The target is a cytochrome c domain-containing protein from Aureispira.

Target sequence: MNQTIRWVLLPAFLCLISCTSETTVADTPQPTAKVTSSIESKEGKKLFLQHCASCHNMNMVDDMTGPALYKVTERWSNKEDLIHFIQNPQELINNNHERAVKIAALWPSEMTAFPQLDSVAIEAILAFVDEKGAKNK

Starting binder: MSFRERVEKRLREEGGYTNVLFYIEDDEDEEDPVYYVMAEKDGEPYLFLAYPDGDDFNIVFIGPASESMIKKFEKAQ

Predicted structure:
Amino acid sequence: MNQTIRWVLLPAFLCLISCTSETTVADTPQPTAKVTSSIESKEGKKLFLQHCASCHNMNMVDDMTGPALYKVTERWSNKEDLIHFIQNPQELINNNHERAVKIAALWPSEMTAFPQLDSVAIEAILAFVDEKGAKNK
Amino acid sequence: MSFRERVEKRLREEGGYTNVLFYIEDDEDEEDPVYYVMAEKDGEPYLFLAYPDGDDFNIVFIGPASESMIKKFEKAQ
Repeated sequence: MNQTIRWVLLPAFLCLISCTSETTVADTPQPTAKVTSSIESKEGKKLFLQHCASCHNMNMVDDMTGPALYKVTERWSNKEDLIHFIQNPQELINNNHERAVKIAALWPSEMTAFPQLDSVAIEAILAFVDEKGAKNK
Repeated sequence: MSFRERVEKRLREEGGYTNVLFYIEDDEDEEDPVYYVMAEKDGEPYLFLAYPDGDDFNIVFIGPASESMIKKFEKAQ
């Protein structure tokens, strides 16, 4: 009766001892704000290199095809509008968003749309921008 | 073949660039270094980024090298 033995051995109900692991995970402290910011900035570096670095200087303080990005979040009235601009700059320009129209008037090269980047990805990029720009100011 | 030699070979063979120079931009992240690369085509200097990606590498075209970047490469010699 091998099936019956399997059912008895499937009281891997001792795997409720897996609760120990889950309890450890549940009690695992989230990374501190500093550690979380560092992890986010490293992911942001990868994304910046893949999507942004062809037009924006990696030092964040010099202009290239696009403007220097140090303190870019401060140049927008709210971060959500900056995130939407990165995802679809033409939408904001066509809707006469004040900051977007000013950027389009100052910079002849169009910024590419990144609809595939969600807010978490863009916040990671902005964390890298802040960290790198602060080092090079 | 070293990372720098592979980048130079690809720029030369696929892009027609010559006189390839490297400048390390992010030496604080020794695990994930990023290089600015300057190379000439038709007598004009152009700027790239290059960085390792597993067993391969990425090259990002930036455009004509600015005077300030040329000076940074000259100082890094």

Every structure here, and every gain, loss or tie in binding, is computed rather than measured.

## Step 1

Q: Do D to W at position 26 and E to V at position 40 make a better binder than the starting design?

A: No, predicted binding is poorer. In the binder's first strand, D26 only grazes target K132, whereas the bulky W26 rests against M58, N59 and K132, and the binder shifts. Position 40 makes no lasting contact either way. The added contacts do not explain the loss.

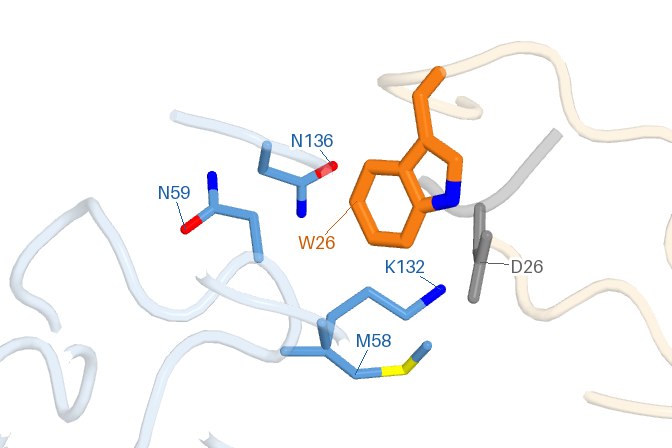
D to W at position 26 near target M58, N59 and K132, with the old side chain gray, the new one orange and target residues blue. Here and below, any dashes link polar atoms that lie close in one sampled model; some don't hold up in repeat predictions, and the text doesn't count them.

## Step 2

Q: What is the expected effect of L to R at position 49 and F to Y at position 61?

A: Binding is expected to fall sharply. Binder L49, in the third strand, lies against target A53, and F61, in the fourth, skims S54. The variant has no reliable placement, perhaps because charged arginine suits a nonpolar contact poorly.

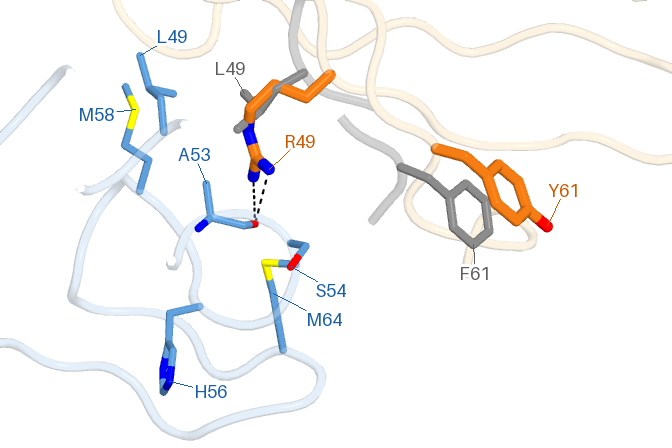
L to R at position 49 and F to Y at position 61, with target L49, A53 and S54.

## Step 3

Q: Should I worry about D to H at position 29 and V to L at position 60?

A: No, predicted binding is about the same. The binder's loop loses its salt bridge from position 29 to target K45. Meanwhile L60 reaches target A53 as well as S54, and binder D26 pairs with K132, possibly compensating. Neither substitution is kept.

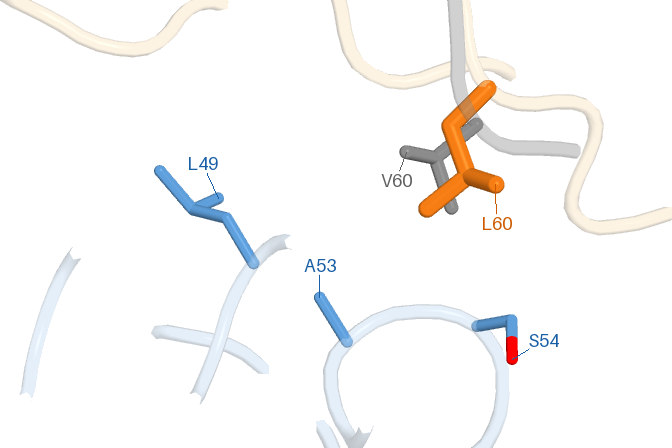
V to L at position 60, with target L49, A53 and S54.

## Step 4

Q: Do E to R at position 25 and L to F at position 49 impair binding?

A: Yes, severely, in a prediction that leaves the binder's placement uncertain. Binder E25 lies near target N59, K132 and N136, where arginine could repel the lysine. Phenylalanine might also crowd target A53.

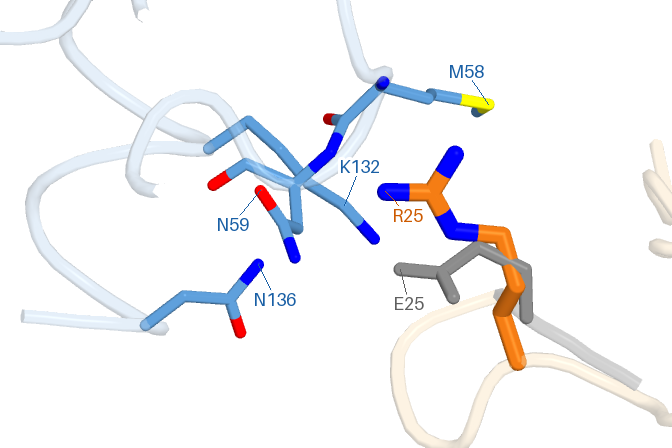
E to R at position 25, overlaid on the earlier pose beside target N59, K132 and N136.

## Step 5

Q: Could you check whether D to K at position 32 and S to K at position 68 make a better binder?

A: Yes, predicted binding improves, and this becomes the running best. In the binder's second helix, K68 forms a salt bridge with target D62, where serine had no lasting contact. Loop position 32 goes from a backbone hydrogen bond with target K45 to a light touch. Binder E25 and D26 settle against target M58, and E25 gains a backbone hydrogen bond with K132. The new charge pair plausibly helps, but neither substitution is tested alone.

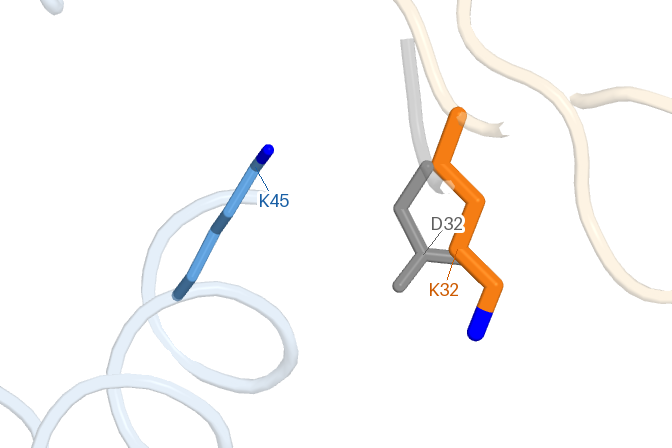
D to K at position 32, with target K45.

## Step 6

Q: Briefly, what should E to Q at position 28 and K to H at position 72 do?

A: They should weaken binding greatly, the prediction says. In the running best, loop residue E28 forms a salt bridge with target K135, and helix residue K72 with target D62. Both replacements merely brush those partners, suggesting that polarity cannot stand in for charge.

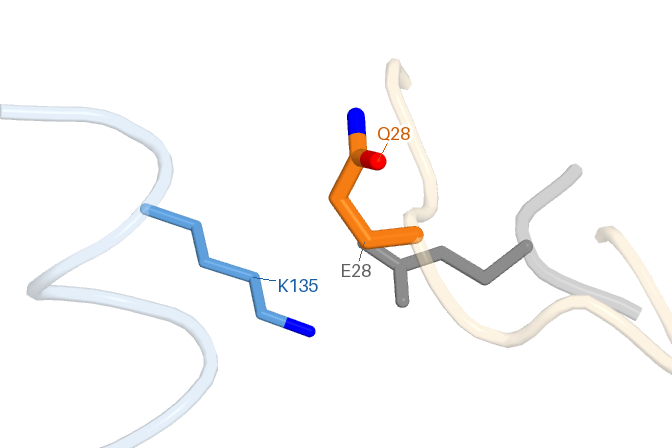
E to Q at position 28, with target K135.

## Step 7

Q: Might V to M at position 34 and V to T at position 60 wreck binding?

A: Yes, binding is predicted to worsen greatly, and no dependable complex emerges. Binder V34, in the second strand, nestles against target L49 and M58, where longer methionine may not fit. Threonine also adds a hydroxyl near target S54, so the cause is unsettled.

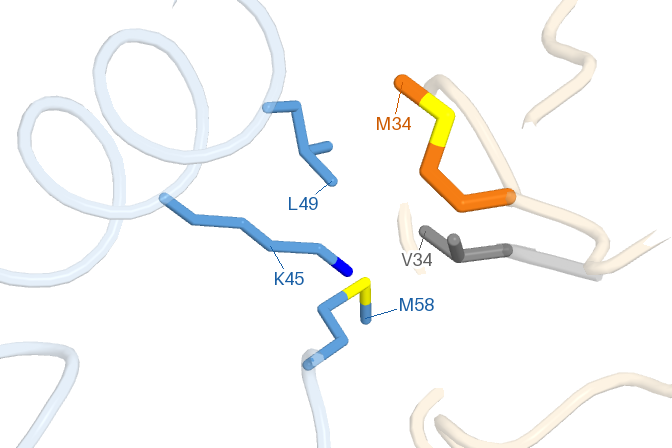
V to M at position 34, with target K45, L49 and M58.

## Step 8

Q: Is binding impaired by E to P at position 28 and K to N at position 72?

A: Yes, modelled binding drops. Neither new residue holds a target contact, so the salt bridges to K135 and D62 vanish, and binder D26 leaves target M58. Closer contacts from binder L49 and K68 apparently cannot compensate.

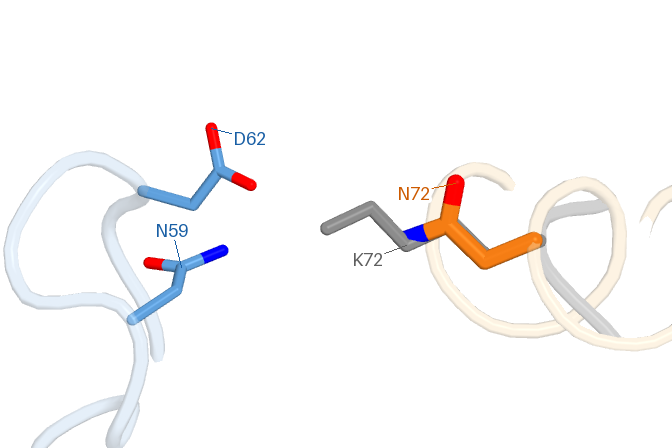
K to N at position 72, with target N59 and D62.

## Step 9

Q: Do L to F at position 49 and K to Y at position 68 beat the running best?

A: No, the variant is predicted to be far poorer, with no trustworthy pose. Tyrosine cannot reproduce K68's salt bridge to target D62. Binder L49 only skims target L49, A53 and M58, yet a ring there may be too bulky, as step 4 also suggests.

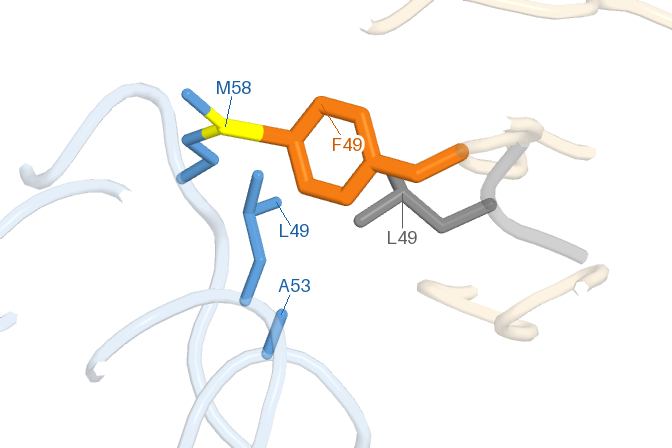
L to F at position 49, with target L49, A53 and M58.

## Step 10

Q: What effect is expected from S to T at position 2 and D to W at position 26?

A: A large loss of binding is expected, and the binder cannot be placed reliably. Binder S2 has no lasting contact, while D26 now pairs with target K45 and K132 and lies against M58. Replacing that acid with a neutral ring is the likelier cause.

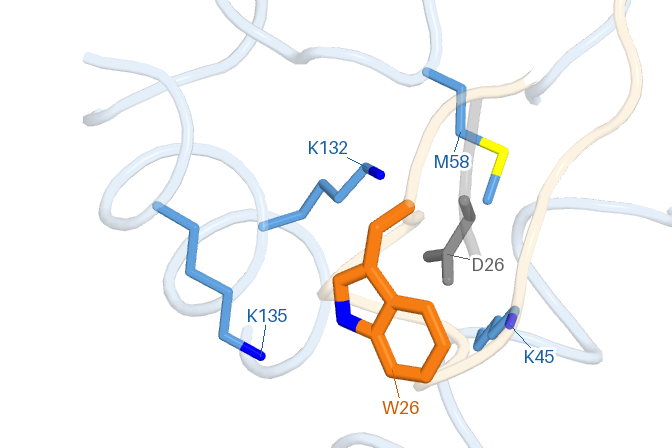
D to W at position 26, overlaid on the earlier pose beside target K45, M58 and K132.

## Step 11

Q: Are V to A at position 34 and V to E at position 60 cause for concern?

A: Yes, predicted binding is much worse. A34 still meets target L49 and M58, but E60 leaves S54 and only grazes L49 and Q50. The binder shifts: D27 and E30 pair with target K135 and K45, while E25 and E28 lose their salt bridges. A smaller anchor or the added charge may unseat the sheet.

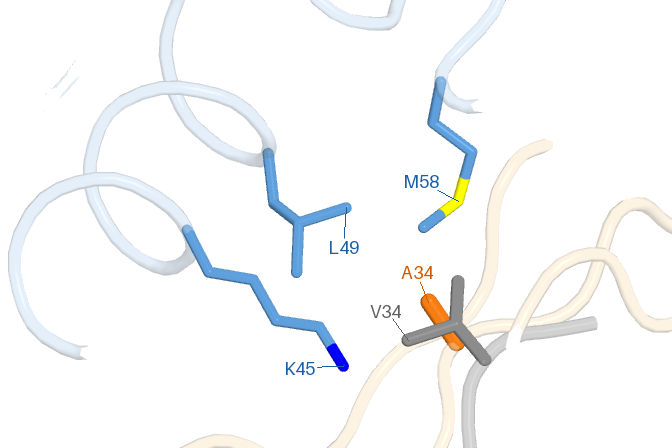
V to A at position 34, with target K45, L49 and M58.

## Step 12

Q: Do E to L at position 28 and K to Q at position 72 harm binding?

A: Yes, the computed loss is large. L28 leans on target E131, K132 and K135, and Q72 hydrogen-bonds to N57, but both salt bridges are gone. Binder Y36 also loses its hydrogen bond to N57, and V60 leaves S54. Neutral contacts seem a poor exchange for charge pairs.

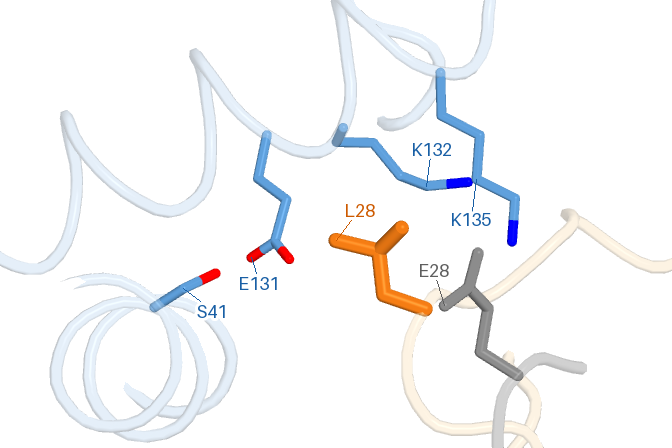
E to L at position 28, with target E131, K132 and K135.

## Step 13

Q: Is the version with E to Y at position 25 and V to F at position 34 a better binder?

A: No, it is predicted to be far poorer, and its pose is unresolved. Binder E25 lies along target M58 and N59 and forms a salt bridge with K132, which tyrosine cannot do. F34 may also overfill the space beside target L49 and M58.

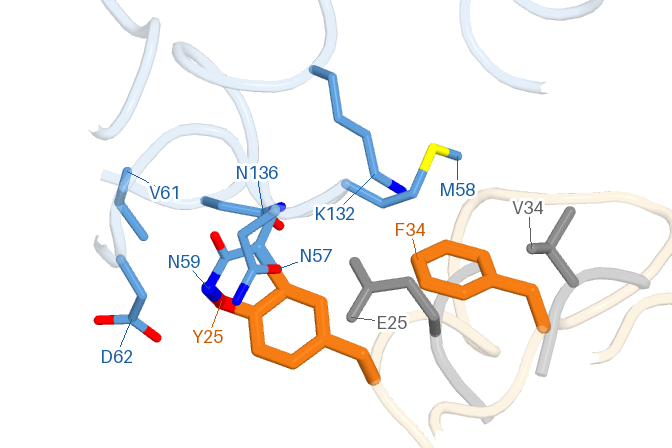
E to Y at position 25 and V to F at position 34, with target M58, N59 and K132.

## Step 14

Q: How should E to W at position 28 and V to F at position 34 affect binding?

A: They are expected to diminish it greatly, leaving no convincing complex. Tryptophan removes the charge facing target K135, and phenylalanine again puts a ring where compact valine fits. Either could be responsible.

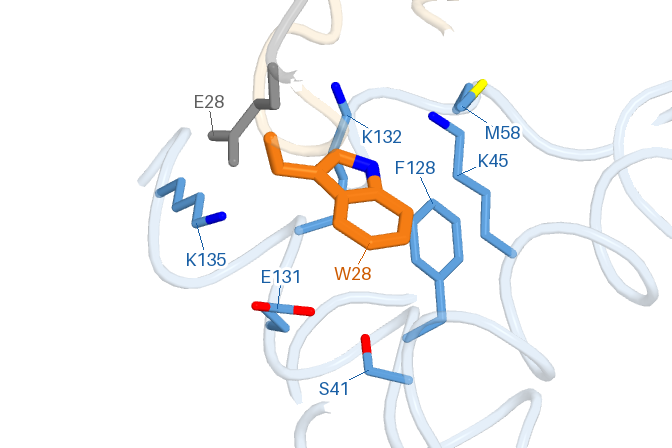
E to W at position 28, overlaid on the earlier pose beside target E131, K132 and K135.

## Step 15

Q: Should I worry about V to T at position 60 and P to L at position 64?

A: No, they are predicted to enhance binding, and both join the running best. T60 sits against target S54 as valine does, and position 64 stays clear of the target, so contacts do not explain the gain. Removing proline might steady the fourth strand. Threonine's acceptability here points toward M34 as the trouble in step 7.

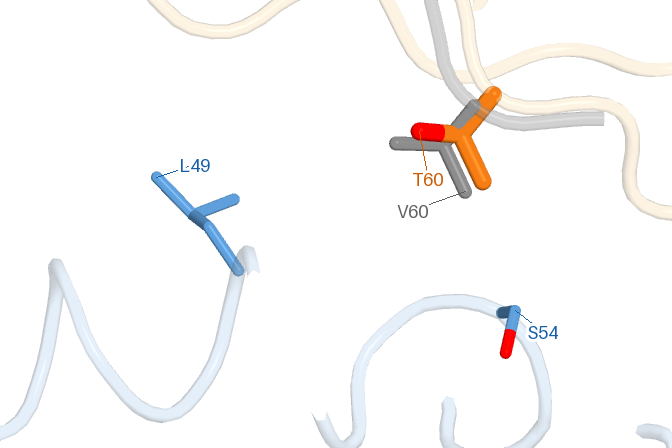
V to T at position 60, with target L49 and S54.

## Step 16

Q: Do K to H at position 32 and F to R at position 61 impair binding?

A: Yes, markedly, according to the prediction. H32 retains the backbone hydrogen bond to target K45 that K32 makes in the running best. R61 loses phenylalanine's light touch on S54, while binder T60 leaves S54 and D26 loosens from M58 and K132. The damage may therefore be indirect.

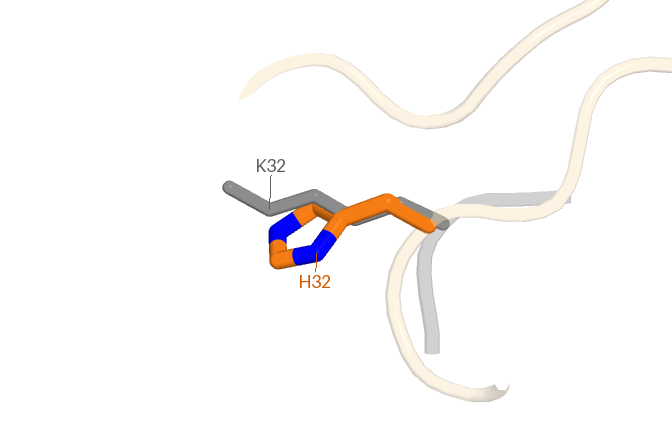
K to H at position 32, with no target residue near enough to draw.

## Step 17

Q: Would K to E at position 32 and T to V at position 60 improve on the running best?

A: No, predicted binding is far poorer. Both positions keep their contacts, with target K45 and S54 respectively, but binder D26 again loosens from M58 and K132. Another acid may disturb this already acidic binder loop, although the contacts cannot confirm that.

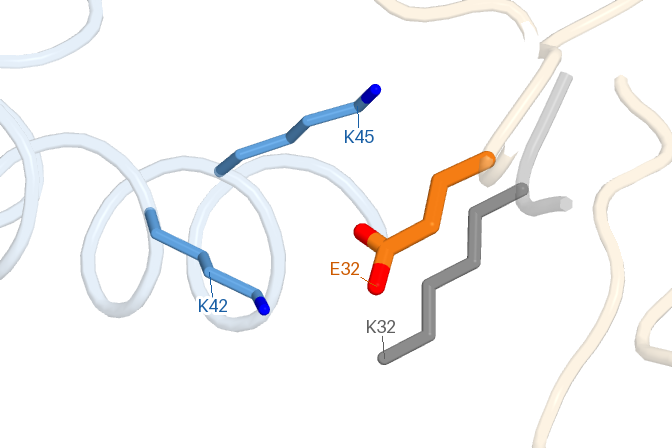
K to E at position 32, with target K42 and K45.

## Step 18

Q: What is the expected effect of T to V at position 60 and F to Y at position 61?

A: Little change is expected, and the running best stays. V60 still rests against target S54, and Y61 skims it as phenylalanine does. Their apparent harmlessness implicates E32 in step 17 and R49 in step 2, and hints that L64 matters in step 15.

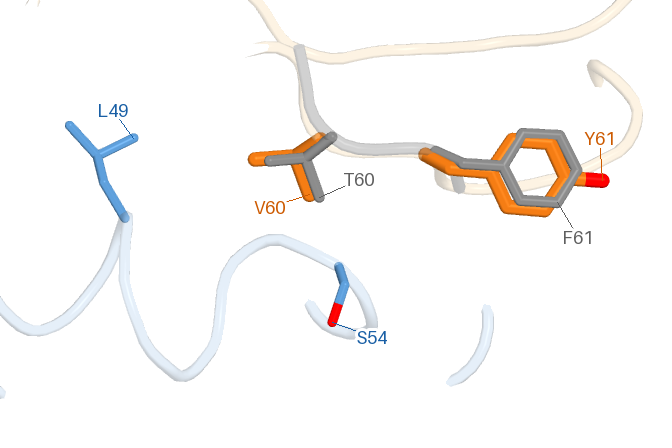
T to V at position 60 and F to Y at position 61, with target L49 and S54.

## The resulting design

The overall best carries K32, T60, L64 and K68 from steps 5 and 15. It is predicted to bind far better than the start, with a confidently modelled interface.

Final binder: MSFRERVEKRLREEGGYTNVLFYIEDDEDEEKPVYYVMAEKDGEPYLFLAYPDGDDFNITFIGLASEKMIKKFEKAQ

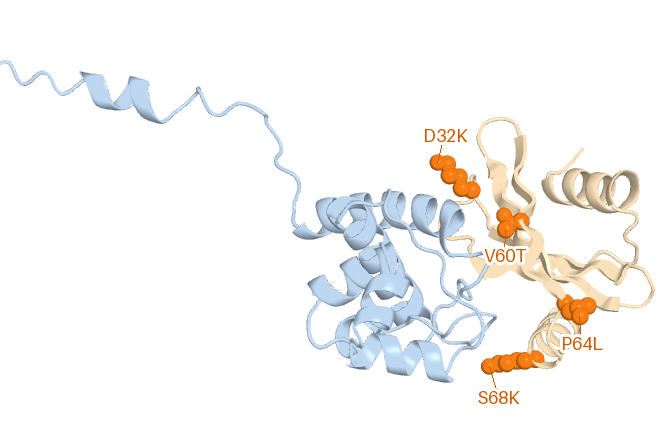
The final complex, with the target pale blue, the binder pale orange and the changed side chains as orange spheres.

## What this target wants

The predictions favor acids at binder positions 25, 26 and 28, facing target K45, K132 and K135, and lysines at 68 and 72, facing target D62. They also favor lysine at 32, although its contact is through the backbone.

Between these charges, the favored sheet has compact V34 against target L49 and M58, and threonine or valine at 60 against S54, with leucine at 64 away from the interface. Binder Y36 hydrogen-bonds to target N57 and M58, Y51 meets L49, and I62 meets M64, though these three are never varied.

The predictions argue against neutralizing the salt bridges, resizing V34, putting arginine or phenylalanine at 49, and introducing charge at 60 or 61. Because substitutions always come in pairs, each single-position preference remains an inference.